# Shaping an antibody against MazF

The binder covers a surface of short strand segments and connecting loops, where charged side chains lie among hydrophobic and polar ones. This surface belongs to the mRNA interferase MazF, a bacterial toxin that cleaves RNA.

MazF sequence: MRGSLITVAIRGDFGKPRPALVIQANQFSEHTSITVLPITSTLIAAPLLRVTIEPNSENGLLKPSQVMIDKIVTVRCDKISSIFGYIHTDEMIQIERCLAVFLGIVK

Starting antibody Fv: VH: QVQLVQSGAEVKKPGASVKVSCKGSGYDFKRYSIHWVRQAPGQRLEWIGEIIPELGTAKYNQKFKGRVTLTVDISASTAYMELSSLRSEDTAVYYCARNPYDDVRELDIWGQGTLVTVSS VL: DVVMTQSPLSLPVTPGEPASISCRSSQSLLHWDESNELNWYLQKPGQSPQLLIYGASDRASGVPDRFSGSGSGTDFTLKISRVEAEDVGVYYCMQDLEELLTFGQGTKVEIK

Co-folded model of the target and the binder:
């Protein structure tokens, strides 16, 4: 579901497993693919492209991490893990705002 | 205490198979992939492959194509490496190591190693 | 395949002195997420390898601050500011950019 964290192994140059945030709206949950934002533990100062999330029991992250706004990807549902955590509502709002700016939806 | 404990040393003849186990404890086993790495006497470390527990998928070093099978039993928190058609060149210490799901493939915890000796 | 080349292969040291180990890759290890996919491991005599440095420069948990990693792209360095007797062993760099993980030849650090 939207706002959940899963593990993905993206084919090609990104074949290693990593956390990802589901951003696909729940009304499209019947699709065979799922659209996500990858998450990295390599922290950089890029406030419009990276949203930093601290690890906690709700999100299940192991390290301080960043959601990568500019790296949106769609993967097959048979290439994802079970849900291991959820992003807090306040953080989701911040991520959604950054994504809307990145996509040019909000001026 | 986070640890990986491997099965004991094995002596095999050429053409046989070996199955090495790697049991994880002290952590959430399904949140980490398991890598297998070997070291022949006096040689550098050599990567064998990786298995992702929840996906059940494995990637292999092409050098071992068709001879190696990686499996996992999540309920037992145990990974397995089976190497078939053994040759004397396969004499080595075999390690398992875990990797957290993040953007860096760091092998942060290693098993103690399993010596496999292949001799006539 | 990415080839990892270490130098020197043998490094005799006096305790208290600095040590430096070089690792060169045959292609850039900079990942599209801007991390450098280079790790350093120490294998002490009779032991399993242990992680020292990940991401070229980040110390693993419990690693003393006398160990530091630096570099980017194809050229990387591990430094030990003051070698201690417990630091003897073989040091390996490892690349993690491609689907195939590869290790350097190893650098044997020993007390002279």
């Amino acid at each position: 579901m939207r706002g959940s964290l899963i593990t993905v192994a993206i084919r090609g140059d990104f074949g290693k497993p990593r956390p990802a945030l589901v951003i696909q709206a729940n009304q499209f949950s019947e699709h065979t693919s799922i659209t996500v934002l990858p998450i990295t533990s390599t922290l950089i100062a890029a406030p419009l492209l990276r949203v930093t999330i601290e690890p906690n029991s709700e999100n299940g992250l192991l390290k301080p991490s960043q959601v990568m706004i500019d790296k949106i990807v769609t993967v097959r549902c048979d290439k994802i893990s079970s849900i291991f955590g959820y992003i807090h509502t306040d953080e989701m709002i911040q991520i959604e705002r950054c994504l809307a700016v990145f996509l040019g939806i909000v001026k | 205490q986070v640890q990986l404990v491997q099965s004991g040393a094995e002596v095999k003849k050429p053409g046989a198979s070996v199955k090495v186990s790697c049991k994880g404890s002290g952590y959430d086993f399904k949140r980490y992939s398991i890598h297998w790495v070997r070291q022949a006497p006096g040689q550098r470390l050599e990567w064998i492959g990786e298995i992702i527990p929840e996906l059940g998928t494995a990637k292999y070093n092409q050098k071992f194509k068709g001879r190696v099978t990686l499996t996992v039993d999540i309920s037992a928190s145990t990974a397995y490496m089976e190497l078939s058609s053994l040759r004397s060149e396969d004499t080595a210490v075999y390690y398992c190591a875990r990797n957290p799901y993040d953007d860096v493939r760091e092998l942060d915890i290693w098993g103690q190693g399993t010596l496999v000796t292949v001799s006539s | 395949d990415v080839v990892m080349t270490q130098s020197p292969l043998s490094l005799p040291v006096t305790p208290g002195e600095p040590a430096s180990i070089s690792c060169r890759s045959s292609q850039s290890l900079l990942h599209w997420d801007e991390s450098n996919e280079l790790n350093w491991y120490l294998q002490k005599p009779g032991q399993s390898p242990q992680l020292l440095i990940y991401g070229a420069s980040d110390r693993a948990s419990g690693v003393p601050d006398r160990f530091s990693g630096s570099g980017s792209g194809t050229d990387f360095t591990l430094k030990i500011s003051r070698v201690e007797a417990e630091d003897v062993g073989v040091y390996y760099c490892m690349q993690d950019l491609e689907e195939l993980l590869t290790f350097g030849q190893g650098t044997k650090v020993e007390i002279k």

Every structure and effect described here is computed, not measured. Binder residues carry the prefix VH or VL, and residues without one belong to MazF. Numbering is sequential along each chain. Each variant is built on the best design so far and compared with it.

## Contacts across the VH loops and CDR-L1

VH R31 hydrogen-bonds to the G60 backbone and rests against F84, while VH L55 touches K79 and I80. Is VH R31K + VH L55I harmful or helpful to the complex?

Prediction: Very harmful. The antibody can no longer be placed reliably on MazF. Both mutations are chemically conservative, which suggests that exact shape matters at one or both positions.

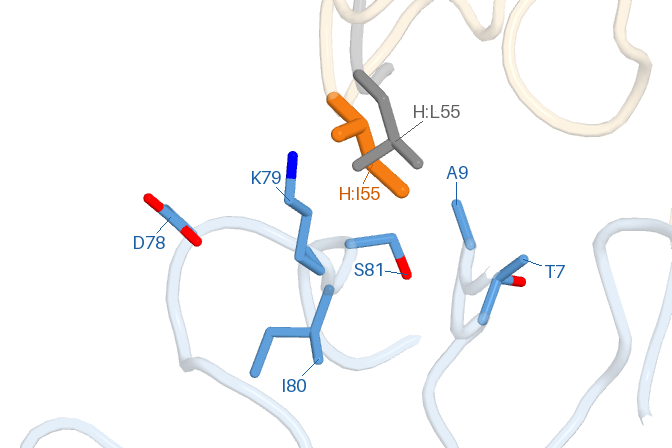
VH L55I near K79, I80 and S81, with the old side chain gray, the new one orange and MazF residues blue. Only one of the repeated predictions is pictured each time, with dashes for its possible hydrogen bonds; the text follows the consensus of the predictions, so the two can differ.

VL H31 lies against F14, and VH R31 meets G60 and F84. Does VH R31Q + VL H31Y improve predicted binding?

Prediction: No, it makes binding far worse. No dependable bound arrangement emerges. Glutamine lacks arginine's charge and reach, and tyrosine is larger than histidine, so either could be responsible.

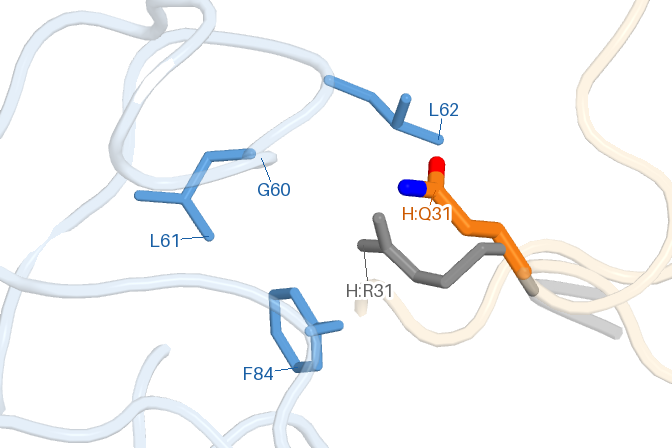
VH R31Q near G60, L62 and F84.

VH Y101 covers T7 and P17. VH D103 touches R18 and hydrogen-bonds to T40, S41 and, through its backbone, K16. Could VH Y101G + VH D103Y weaken the interaction?

Prediction: Yes, it likely weakens it greatly. The new contacts are uncertain. Removing one ring and adding another at a polar site may disrupt the fit of CDR-H3, though the two effects cannot be separated.

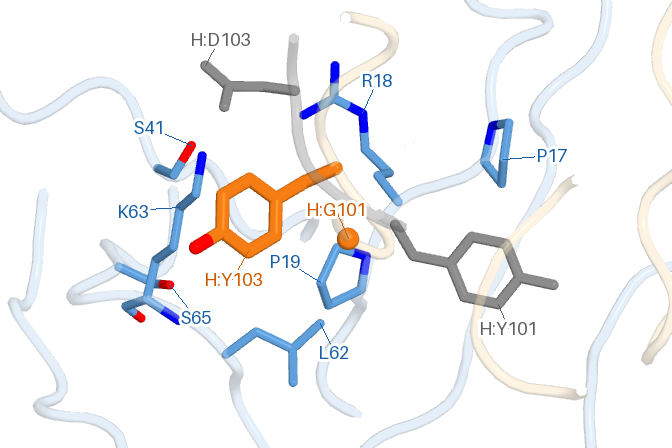
VH Y101G + VH D103Y laid onto the earlier design's pose, near P17, R18 and S41.

VH R105 leans against K16. How would you characterise the binding outcome of VH R105N?

Prediction: Essentially unchanged binding. The shorter asparagine only grazes K16, suggesting that this contact contributes little in the starting design. The mutation is not kept.

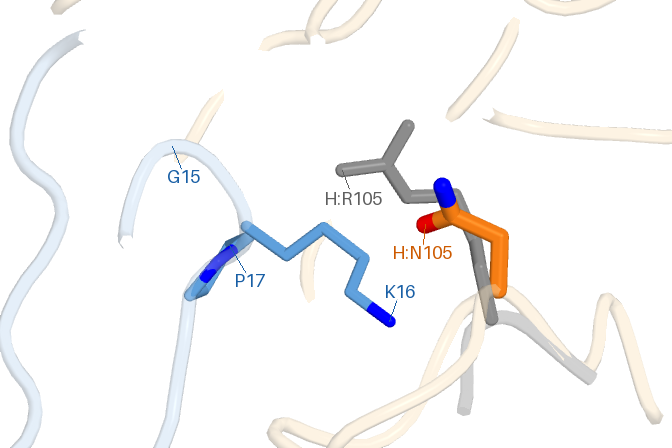
VH R105N near G15, K16 and P17.

VH E106 forms a salt bridge with K63, and VL S35 touches T42. Would you expect VH E106I + VL S35T to help the antibody engage MazF?

Prediction: No, it should severely hinder engagement. The modelled complex is too uncertain to read. Isoleucine cannot pair with lysine's charge, a plausible cause, but threonine's extra methyl group may also contribute.

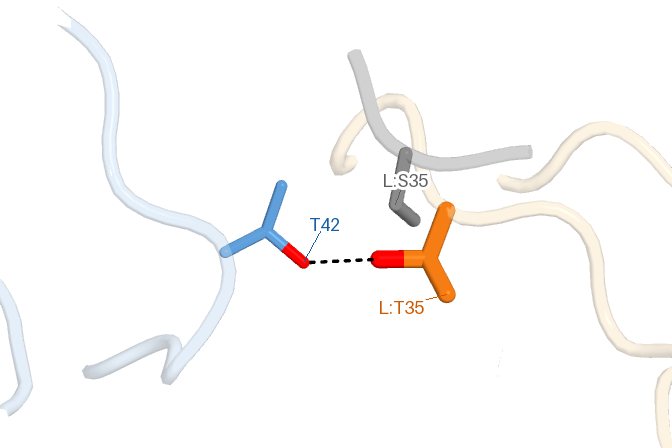
VL S35T beside T42.

VH E54 touches S81 and hydrogen-bonds to S82, while VL H31 contacts F14. Is VH E54Q + VL H31I harmful or helpful to the complex?

Prediction: Very harmful. The antibody finds no convincing position. Both variants that replace VL H31 fare badly, hinting that the histidine matters, but each carries a second mutation.

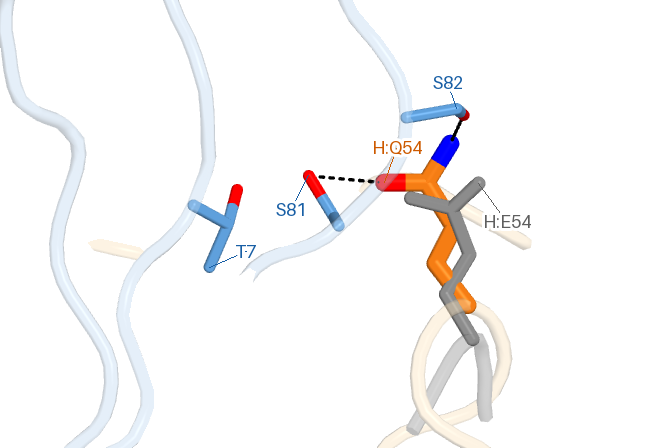
VH E54Q near T7, S81 and S82.

## The patch around K79 and I80

VH L55 sits against K79 and I80. Does VH L55A alone improve predicted binding?

Prediction: No, it makes binding worse. The alanine's contacts cannot be assigned with confidence, but a methyl group probably covers too little of this patch. The starting design remains the best so far.

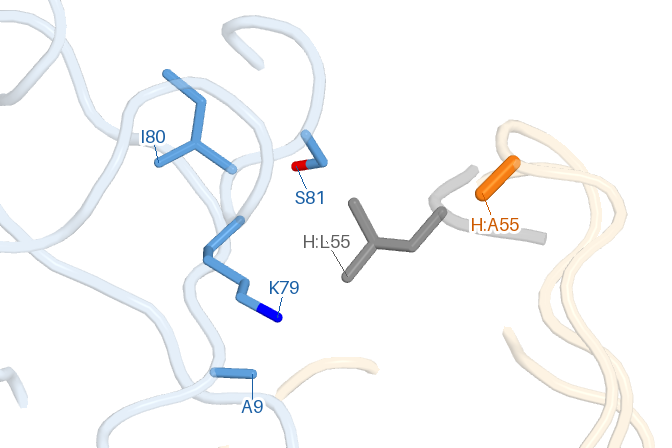
VH L55A near A9, K79, I80 and S81.

While VH L55 touches K79 and I80, VH N99 has no consistent partner on MazF. Could VH L55F + VH N99Q weaken the interaction?

Prediction: Unlikely; it should strengthen it. VH F55 keeps the leucine's partners and adds P17 and S81, while VH Q99 just brushes K16. Elsewhere, VL W32 reaches R18, VL Y54 meets K63, and VL D96 forms a salt bridge with K16. The broad ring plausibly fills the patch better, although neither mutation is tested alone. Both are carried forward.

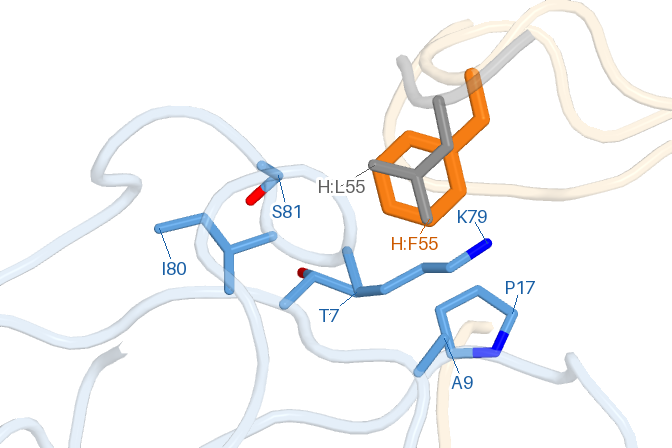
VH L55F near P17, K79, I80 and S81.

## The charged stretch from D13 to R18

In the best design so far, VH R105 forms a salt bridge with D13 and touches K16, close to the like charges of K16 and R18. VL D33 pairs with R18, touches M68 and hydrogen-bonds through its backbone to R50. How would you characterise the binding outcome of VH R105Y + VL D33Y?

Prediction: Impaired binding. VH Y105 still touches K16, but VL Y33 only skims R18 and R50. VL W32 loses R18 and P38, and VL Y54 loses K63. Giving up the original charge pairs probably costs more than a new salt bridge between VH D103 and R18 returns.

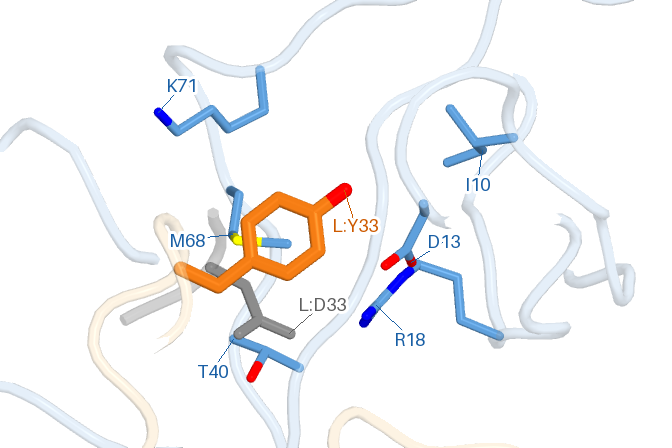
VL D33Y near D13, R18, T40 and M68.

VH E50 forms a salt bridge with K16. Would you expect VH E50R to help the antibody engage MazF?

Prediction: No, it should hinder engagement. The arginine hydrogen-bonds to the G15 backbone instead, while T40 gains a hydrogen bond to VL D33 and loses packing against VH D103. The likely problem is replacing lysine's acidic partner with another positive charge.

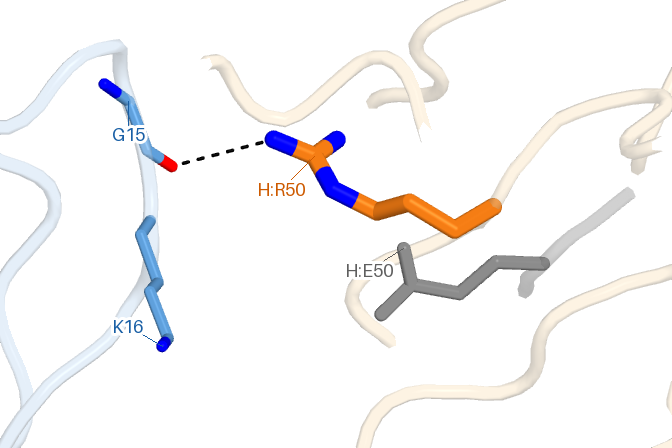
VH E50R near G15 and K16.

VH R105 still pairs with D13 and lies along K16. Is VH R105L harmful or helpful to the complex?

Prediction: Harmful. Leucine hardly reaches K16 and cannot pair with D13. VH D103 trades its hydrogen bonds to S41 and T42 for a salt bridge with R18. Losing the D13 pairing may explain the cost. It would also fit the neutral result of VH R105N, made in a design that lacks this pairing.

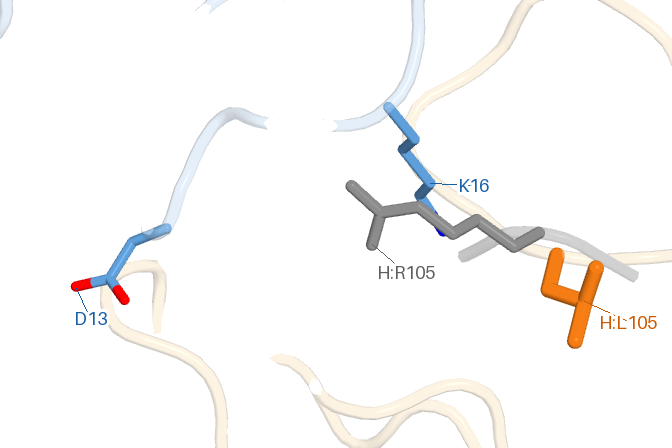
VH R105L near D13 and K16.

## Polar contacts around G60, S41 and S81

VH R31 retains its hydrogen bond to the G60 backbone and its contact with F84. Does VH R31S improve predicted binding?

Prediction: No, it makes binding far worse. No trustworthy placement remains, and here a single mutation is responsible. Together with the lysine and glutamine variants, this suggests that the site needs arginine's reach and flat guanidinium group.

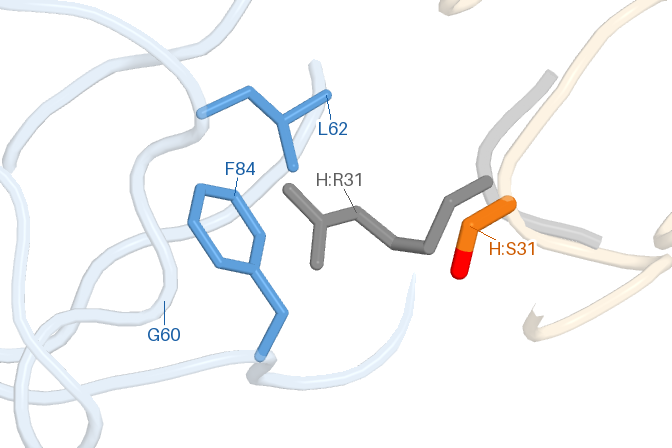
VH R31S laid onto the earlier design's pose, near G60, L62 and F84.

VH E54 touches S81 and hydrogen-bonds to the side chain and backbone of S82. VH P100 lightly contacts L62. Could VH E54P + VH P100F weaken the interaction?

Prediction: Yes, it likely weakens it greatly. The bound geometry is unclear, so contacts offer no explanation. Because proline restricts the backbone, adding one to CDR-H2 and removing one from CDR-H3 could reshape either loop.

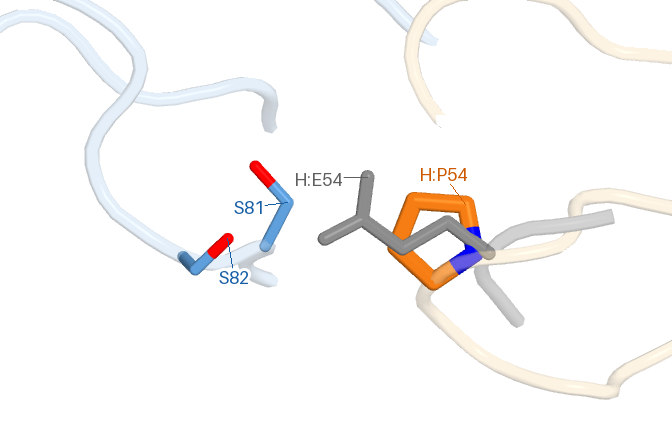
VH E54P near S81 and S82.

VH D103 rests on T40 and hydrogen-bonds to T40, S41 and T42. How would you characterise the binding outcome of VH D103N?

Prediction: Improved binding. Asparagine keeps the same contacts. Elsewhere, VL D33 gains a hydrogen bond to T40 and VL D96 loses its salt bridge with K16, so the contacts do not clearly explain the gain. A neutral amide may be easier to bury among hydroxyl groups than a charged carboxylate. The mutation is carried forward.

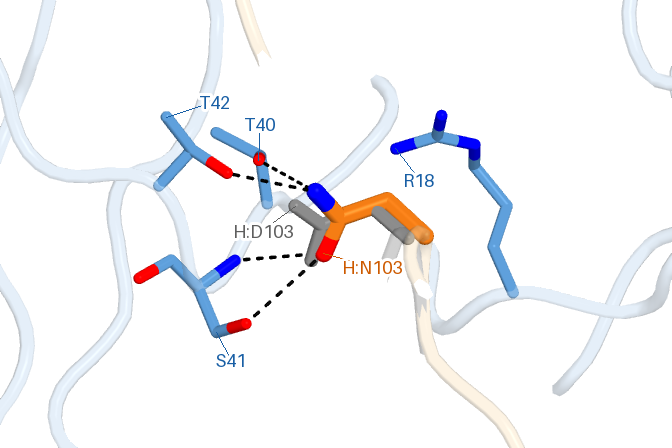
VH D103N near R18, T40, S41 and T42.

VH E54 contacts S81 and S82, and the backbone of VL D96 hydrogen-bonds to K16. Would you expect VH E54Y + VL D96E to help the antibody engage MazF?

Prediction: No, it should hinder engagement. The new contacts look reasonable: VH Y54 lies against both serines and still hydrogen-bonds to S82, while VL E96 forms a salt bridge with K16. However, VH F55 loses S81 and VL D33 loses its bond to T40. The tyrosine may crowd its neighbour, but the cause is unresolved.

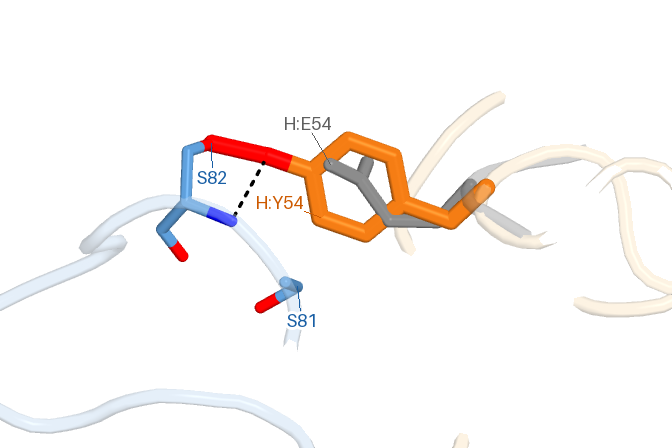
VH E54Y near S81 and S82.

VL E37 forms a salt bridge with K16, and VH E54 keeps its contacts with S81 and S82. Is VH E54A + VL E37Q harmful or helpful to the complex?

Prediction: Helpful. VH A54 scarcely reaches S81, VL Q37 has no lasting contact with MazF, and VL D33 loses its bond to T40. These losses do not explain the improvement. One or both glutamates may cost more to strip of water than their contacts repay. Both mutations are kept.

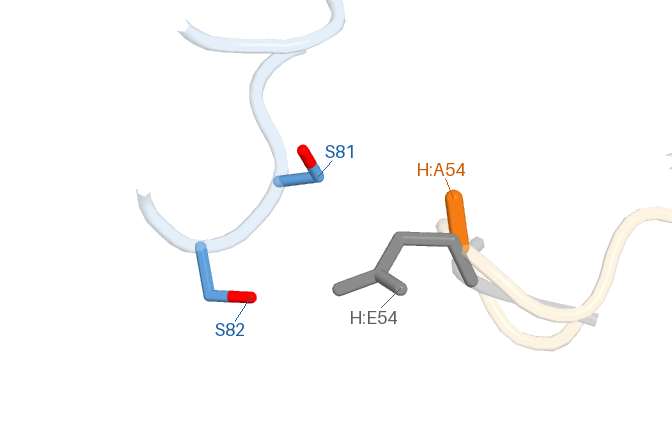
VH E54A near S81 and S82.

## The whole interface

The best design overall carries VH E54A + VH L55F + VH N99Q + VH D103N + VL E37Q. It is predicted to bind far better than the start, with a confidently modelled interface.

Final sequence: VH: QVQLVQSGAEVKKPGASVKVSCKGSGYDFKRYSIHWVRQAPGQRLEWIGEIIPAFGTAKYNQKFKGRVTLTVDISASTAYMELSSLRSEDTAVYYCARQPYDNVRELDIWGQGTLVTVSS VL: DVVMTQSPLSLPVTPGEPASISCRSSQSLLHWDESNQLNWYLQKPGQSPQLLIYGASDRASGVPDRFSGSGSGTDFTLKISRVEAEDVGVYYCMQDLEELLTFGQGTKVEIK

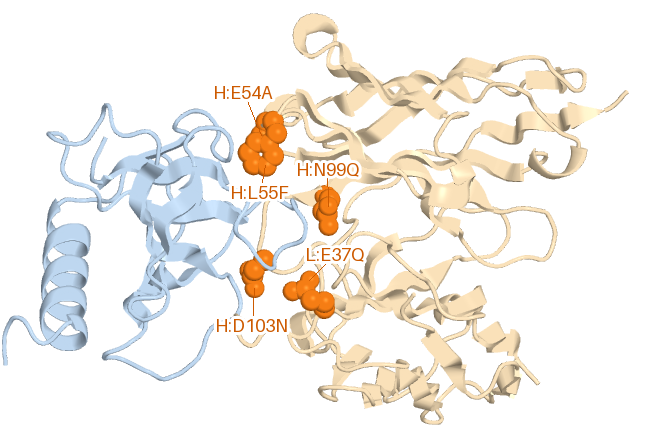
The final complex, with MazF pale blue, the antibody pale orange and side chains that differ from the start as orange spheres.

The predictions favor arginine at VH 31, reaching G60 and F84, and a large hydrophobic side chain at VH 55. Phenylalanine there, introduced together with VH Q99, covers T7, V8, A9, P17, K79 and I80 in the final model. At VH 103, they prefer neutral asparagine to aspartate for hydrogen bonding with T40, S41 and T42.

They also favor keeping particular charge pairs, most clearly VH E50 with K16 and VH R105 with D13. Support for acids at VH 106, facing K63, and VL 33, facing R18, comes from double mutations, as does support for the rings of VH Y101 and VL H31. VL W32 and VH D102 are prominent in the modelled interface but remain untested.

The predictions argue against shrinking VH 31 or VH 55, placing a positive charge at VH 50, or making VH 105 hydrophobic. Less certainly, they discourage proline or a bulky ring at VH 54. Not every polar contact needs preserving, since the favored design pairs a small alanine at VH 54 with a neutral glutamine at VL 37.